Side-chain recognition between a minibinder and a PCI domain-containing protein

A surface that mixes hydrophobic, polar and charged groups poses a problem of balance: a partner must cover the nonpolar side chains while compensating any polar group that it removes from water. The site studied here, on a PCI domain-containing protein from Bacillales, was such a surface. Its helices and loops presented leucine, methionine and phenylalanine among serines, lysines and an arginine.

Target sequence: MEKELLYQRVQSMIISSAKKPKYSALSTVKIADLFGVKPDIIEDMLQELINEGRLRKDKLTEAPNYEVYSLP

Starting minibinder, 80 residues: SLLAILKAREIVEAKIKKLESLEDPSKKTLRKTAKSIEKALRENGLSEVVEKARKEDPGLDDNEHIYMVQMKLDRLAKSQ

Folding the sequences together gives this model.
């Protein structure tokens, strides 16, 4: 349940982006604070979503936020 | 107050639903939506939420800022 809510929030942020390609650079620490859980829980959930092929994790070379999430 | 938070959440949700009905919103549309949300929060006595979101995460795109504000309001409502 929490994993699906997390996915829905991240997906909405990516889809609503005006960037091309679309991605979200939101910190996992910040997400964890907003959900009231430890960051490890968010990191594990995001990794599960990546393993399931529902999210991608990339690194940017030119932005202050180097780790970003996108849709496959 | 809880009433102000719940009213702001309803307003923000409506603006997000309108935004989500658009295909590929422009940067200009996202900016206008973010500003409209900030105005609505200030009018309901929640300017601190706007200021915290901008201060804590100054590099967010307007769409990310919009959803961050929604989540902050959700968290604030649960803490009441």
């Amino acid at each position: 349940m929490e994993k699906e809510l997390l996915y829905q929030r991240v997906q909405s942020m990516i889809i609503s982006s005006a960037k091309k390609p679309k991605y979200s650079a939101l910190s996992t620490v910040k997400i964890a604070d907003l959900f009231g859980v430890k960051p490890d829980i968010i990191e594990d959930m995001l990794q599960e979503l990546i393993n399931e092929g529902r999210l991608r994790k990339d690194k940017l070379t030119e932005a202050p936020n180097y780790e970003v999430y996108s849709l496959p | 107050s809880l009433l102000a938070i719940l009213k702001a959440r309803e307003i923000v949700e409506a603006k997000i639903k309108k935004l989500e009905s658009l295909e590929d919103p422009s940067k200009k549309t996202l900016r206008k939506t973010a500003k409209s949300i900030e105005k609505a929060l200030r009018e309901n006595g929640l300017s601190e939420v706007v200021e915290k979101a901008r201060k804590e995460d100054p590099g967010l795109d307007d769409n990310e800022h919009i959803y961050m504000v929604q989540m902050k309001l959700d968290r604030l409502a649960k803490s009441q």

All structures and effects on binding were computed, and none was tested by experiment.

In the starting model, the binder's fourth helix lay against target R9, M13, L26 and L34, while aspartates in its loops paired with target lysines. Each variant was made from the baseline, meaning the best design up to that point, and compared with it. Substitutions were carried forward only where stated.

1. Q70L, in the binder's fourth helix, made the modelled interaction much stronger. Glutamine had only grazed target R9, whereas leucine rested against it, plausibly using the arginine's hydrocarbon stem as a nonpolar surface. In the first helix, binder E13 gained a salt bridge to the same arginine and E20 met target S12 and I15, although some contact with target L34 was lost. This variant became the baseline.

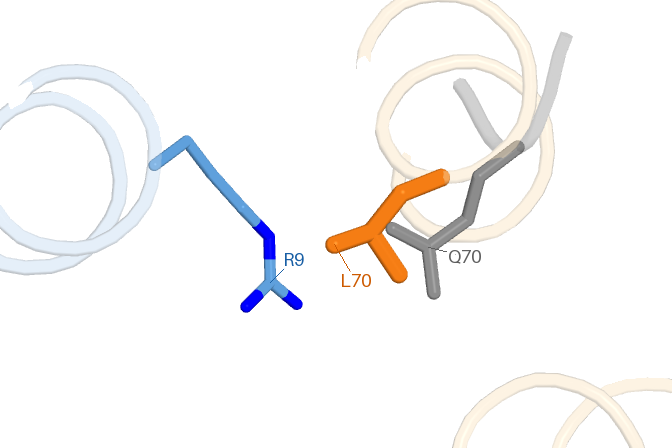
Q70L beside target R9, with the old side chain in gray, the new one in orange and the target in blue. The close-ups each come from a single predicted structure, whose polar contacts are dashed; only those that persist from model to model count as bonds in the text.

2. With L70A, the binder was predicted to bind far more weakly. Alanine scarcely reached target R9, and binder L19 and E20 lost their packing against target S12, I15 and S16. Leucine's bulk may therefore have helped to seat the first helix as well as to cover the arginine.

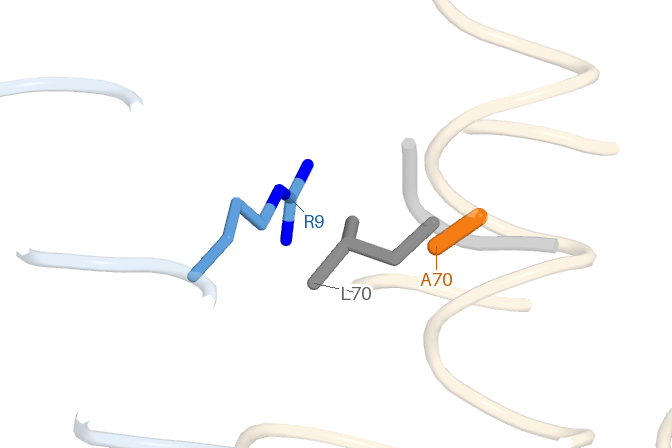
L70A beside target R9.

3. K72R, also in the fourth helix, came out ahead in the prediction. Both side chains were positive and both lay against target L34, so the local contact did not explain the gain. Elsewhere, binder Y67 settled against target S16, while binder E64 lost a salt bridge to target K19. R72 joined L70 in the baseline.

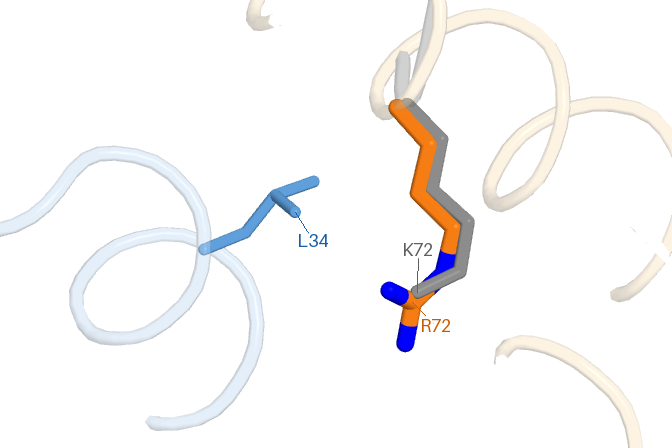
K72R beside target L34.

4. D74Y underperformed badly in silico. In the baseline, this fourth-helix aspartate formed a salt bridge with target R9 and touched target L5 and F35. The variant could not be placed reliably on the target, so its contacts were unknown. Loss of the charge and the bulk of the ring were both plausible causes.

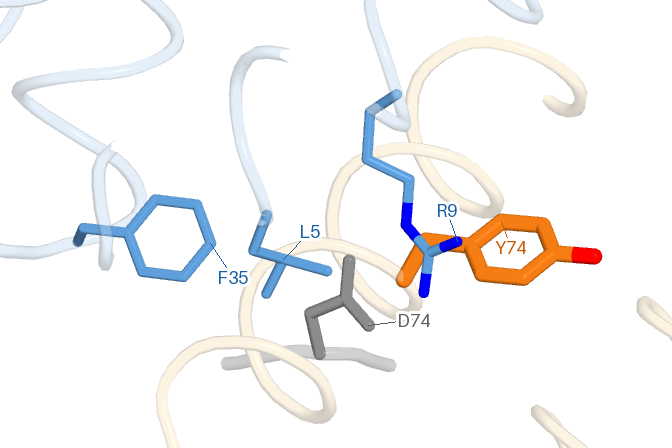
D74Y overlaid on the baseline pose, with target L5, R9 and F35.

5. The modelled interaction became much weaker with M71Y. Methionine had reached from the fourth helix into a largely nonpolar patch formed by target M1, R9, I31 and F35. No dependable binding arrangement emerged with tyrosine. A flexible thioether chain can adapt to an irregular surface, which a rigid ring tipped with a hydroxyl perhaps could not.

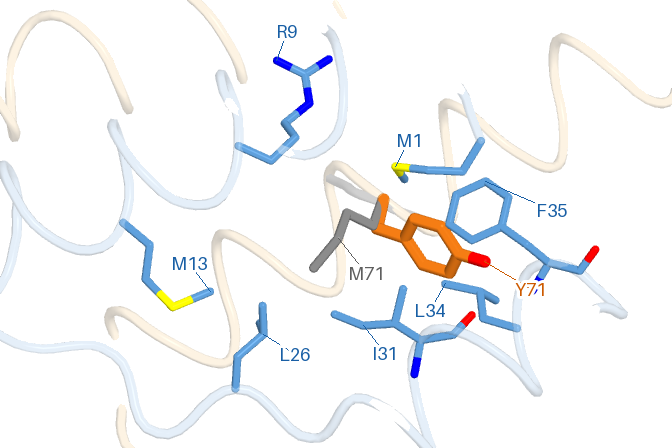
M71Y overlaid on the baseline pose, with target residues including M1, R9, I31 and F35.

6. Y67R fell behind in the prediction. At this fourth-helix position, arginine preserved tyrosine's hydrogen bonds to target S12 and S16 and its packing against S12 and M13, losing only the packing against S16. Those hydrogen bonds were evidently not the whole requirement. The cost may have come from removing a flat ring or from adding positive charge near target R9.

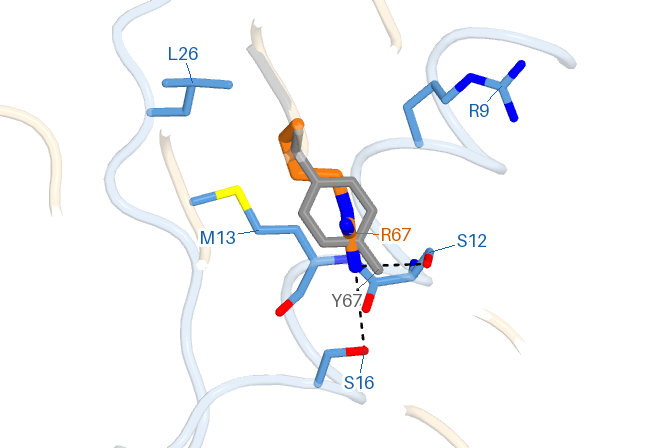
Y67R with target R9, S12, M13, S16 and L26.

7. A variant combining E13I, P25V, D74N and K78Q was predicted to bind much more weakly. Binder E13 and D74 had both paired with target R9, the loop residue P25 had rested on target S16, and K78 had skimmed target M1 and E2. The new complex was too uncertain to interpret. Removing both acidic partners of the arginine was a likely liability, but no single substitution could be blamed.

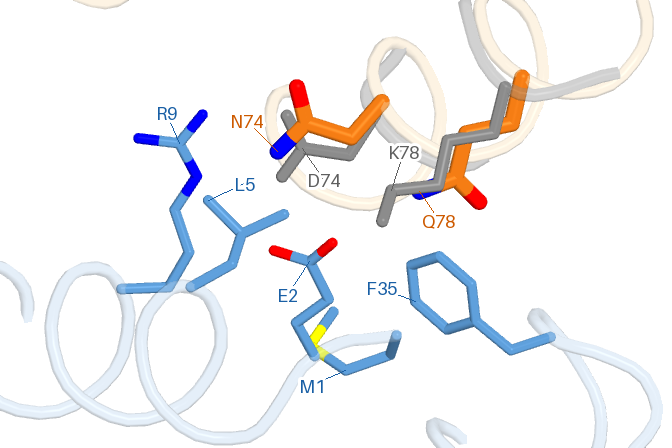
D74N and K78Q overlaid on the baseline pose, with target M1, E2, L5, R9 and F35.

8. L70G weakened the modelled interaction sharply. Glycine made no lasting contact where leucine had covered target R9, and binder Y67 lost a hydrogen bond to target S12. Glycine can destabilize a helix, but alanine, which favors helices, had also fared poorly. The missing nonpolar bulk was the simpler explanation for both.

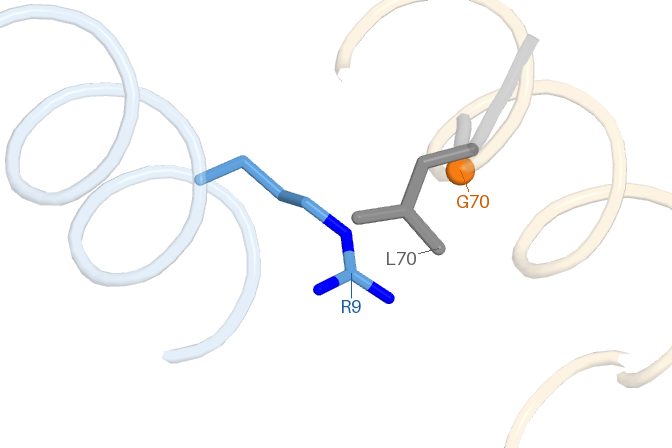
L70G beside target R9.

9. L30F, in the binder's second helix, underperformed in silico. Phenylalanine kept leucine's contact with target A18 and extended to target S16, which gained a hydrogen bond from binder N63 and lost its packing with binder Y67. The ring may have crowded this region, though the contacts gave no clear cause.

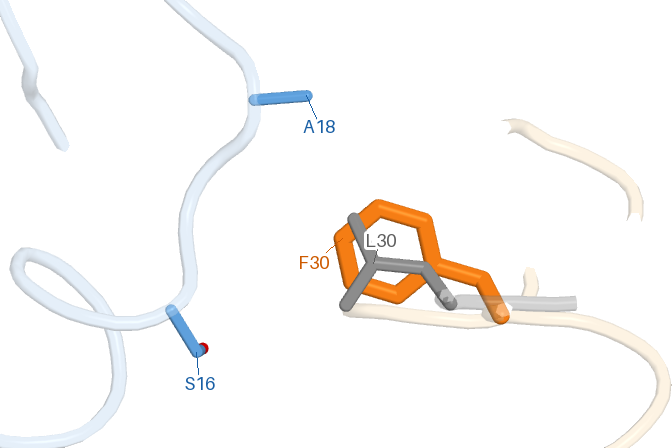
L30F with target S16 and A18.

10. Together, E20Y, K27E, M71I and D74M came out far behind in the prediction. Binder E20 had hydrogen-bonded to target S12, K27 had lightly touched target A18, M71 had occupied the nonpolar patch, and D74 had paired with target R9. With several interactions altered at once and no trustworthy placement of the variant, the effects could not be separated.

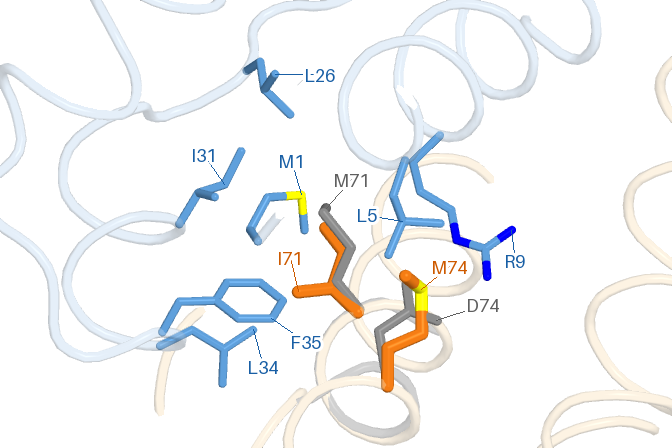
M71I and D74M overlaid on the baseline pose, with target residues including L5, R9, I31 and F35.

11. D74N alone was predicted to bind far more weakly. Asparagine retained neither the salt bridge to target R9 nor the contacts with target L5 and F35, and binder Y67 lost its hydrogen bond to the backbone of target S12. Because asparagine is nearly the size of aspartate but neutral, this was the clearest evidence that position 74 depended on negative charge. The same reading fitted the earlier tyrosine substitution.

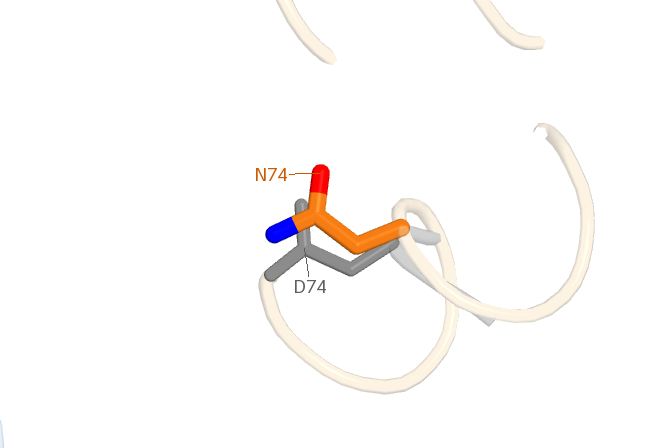
D74N, with the baseline binder overlaid on the variant's pose.

12. R31N left the modelled interaction essentially unchanged and was not retained. Neither side chain at this second-helix position engaged the target consistently. Binder Y67 again lost its packing against target S16, this time without evident cost, suggesting that this loss alone had not accounted for the results of Y67R or L30F.

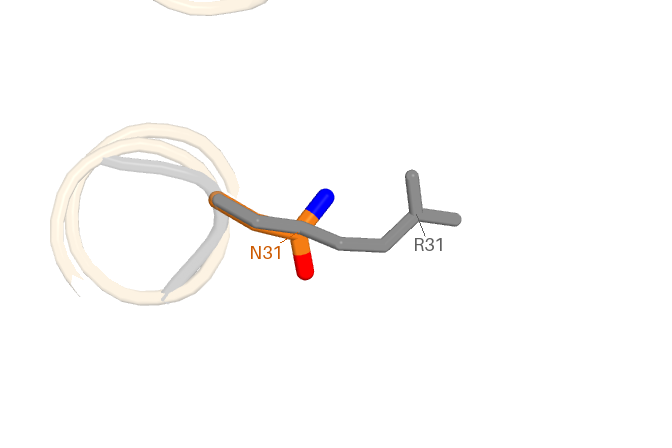
R31N, with no target residue near enough to be drawn.

13. The combination of N63F, M71I, D74F and R75V underperformed by a wide margin in silico. All four lay in the fourth helix. Binder N63 had made only glancing contacts, but R75 had lain against target L34 and F35 and hydrogen-bonded to the backbone of L34. The variant found no reliable position on the target. Losing the charge of binder D74 could have sufficed, so the other substitutions could not be judged individually.

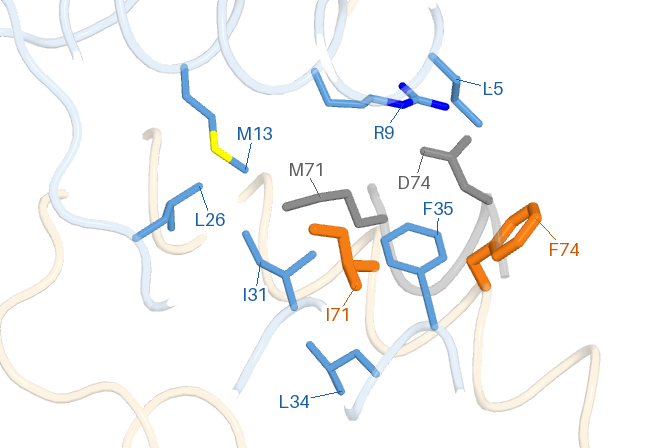
M71I and D74F with target residues including L5, R9, L34 and F35.

14. With P25S, E64D, D74M and K78E, the modelled interaction grew much weaker. Binder P25 had contacted target S16, whereas E64 and K78 had been marginal to the interface. The variant's binding geometry remained unresolved. Once more the salt bridge from binder D74 to target R9 had been removed, a probable contributor that this variant did not isolate.

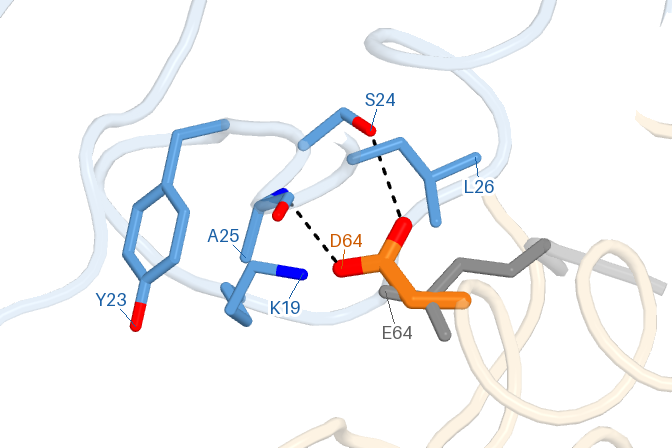
E64D with target K19, Y23, S24, A25 and L26.

15. M68F, in the fourth helix, finished far behind in the prediction. Methionine had merely brushed target K30 and L34, while phenylalanine pressed against both and reached target M13. However, the neighboring binder Y67 lost hydrogen bonds to target S12 and S16, and binder E20 lost contact with target I15. The larger ring seemed to gain local packing at the expense of the fit nearby.

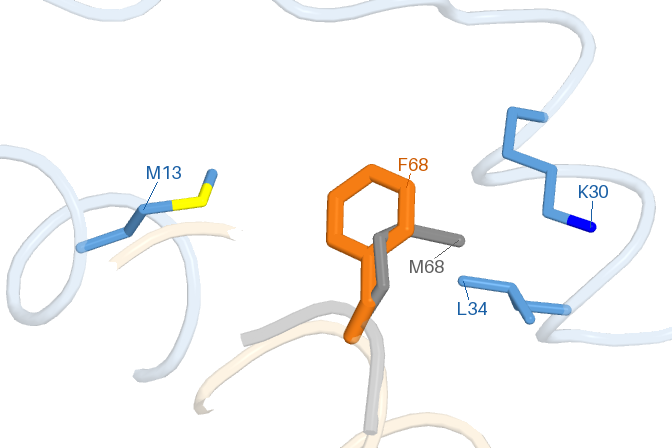
M68F with target M13, K30 and L34.

16. I16G, E64W, Y67L and K78E gave a variant predicted to bind much more weakly. Of the original binder residues, only Y67 had been closely engaged, and a leucine side chain could not reproduce its hydrogen bonds to target S12 and S16. Glycine may also have loosened the binder's first helix. Both explanations remained tentative without a credible model of the complex.

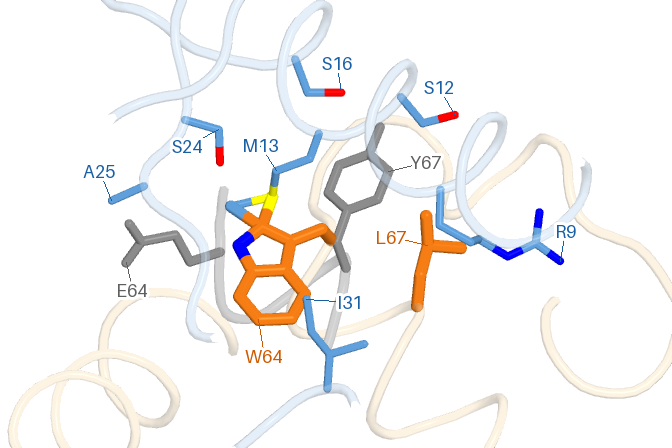
Y67L and E64W with target residues including S12, M13, S16 and A25.

17. R75E performed about as well as the baseline in silico and was not carried forward. Glutamate lost arginine's hydrogen bond to the backbone of target L34 but still lay against L34 and F35. This position thus tolerated a charge reversal, in contrast to the sensitivity of its neighbor D74, perhaps because either side chain could supply methylene groups for packing.

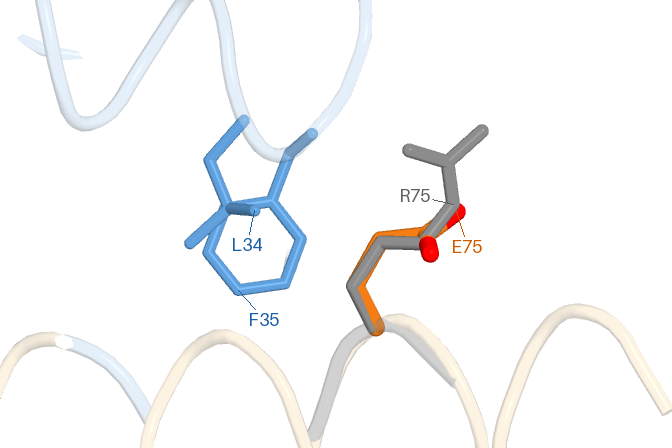
R75E with target L34 and F35.

18. The modelled interaction was far weaker after E20D, N63Q, Y67R and D74T. These substitutions shortened the binder's first-helix partner for target S12, lengthened a lightly engaged amide, replaced the ring beside target M13 and removed a charge partner of target R9. The variant's placement was too doubtful to assign contacts. Earlier single substitutions suggested that positions 67 and 74 both contributed.

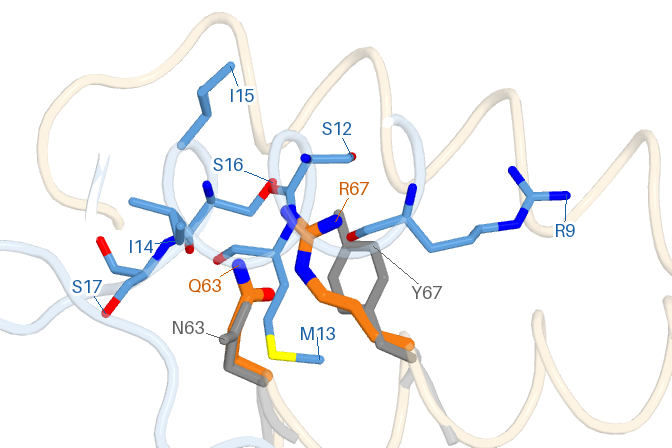
Y67R and N63Q overlaid on the baseline pose, with target residues including R9, S12, M13 and S16.

19. A variant combining Y67H, M68I, K78A and Q80N was predicted to bind more tightly. Histidine kept a ring against target S12 and M13 and a hydrogen bond to target S16, while giving up those to S12. Isoleucine fitted against target L26 and L34, where methionine had been only loosely engaged. Binder A78 and N80 made no persistent contact, and binder E56 gained a salt bridge to target K30, though it also approached the like-charged target D33. A better fit at positions 67 and 68 was plausible but not isolated. All four substitutions were retained.

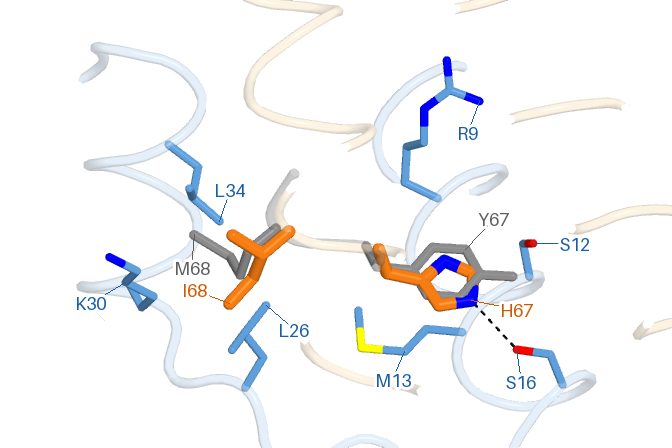
Y67H and M68I with target residues including S12, M13, S16, L26 and L34.

The best design overall carried Y67H, M68I, Q70L, K72R, K78A and Q80N. It came out far ahead of the starting design in the prediction, and its interface was modelled with confidence.

Final sequence: SLLAILKAREIVEAKIKKLESLEDPSKKTLRKTAKSIEKALRENGLSEVVEKARKEDPGLDDNEHIHIVLMRLDRLAASN

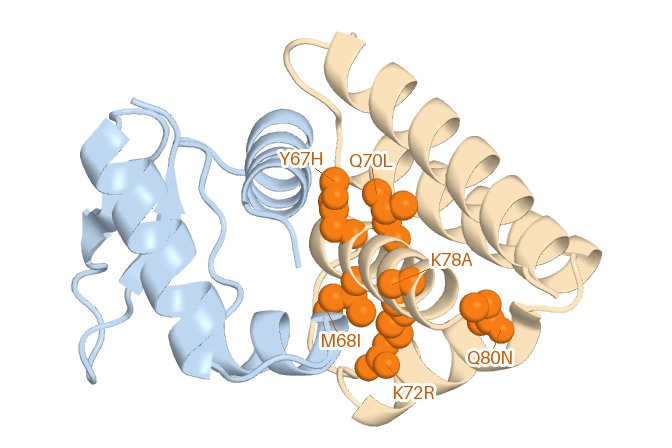
The final complex, with the target in pale blue, the binder in pale orange and the side chains that differ from the start as orange spheres.

The predictions favored a binder whose fourth helix met both the charge and the hydrocarbon stem of target R9. This called for aspartate at binder position 74, a substantial nonpolar side chain such as leucine at 70, and methionine at 71 reaching toward target F35. Arginine was preferred to lysine at 72. A ring capable of hydrogen bonding suited position 67, and an aliphatic side chain suited 68, although histidine and isoleucine were assessed only as part of a group. From the first helix, binder E13 supplied a further salt bridge to target R9, and E20 engaged target S12 and I15. Binder positions 31 and 75 tolerated the single substitutions tried.

The predictions disfavored neutralizing binder D74, trimming L70, placing arginine at 67, and introducing large aromatic side chains at 30, 68 or 71, even where a ring added local contacts.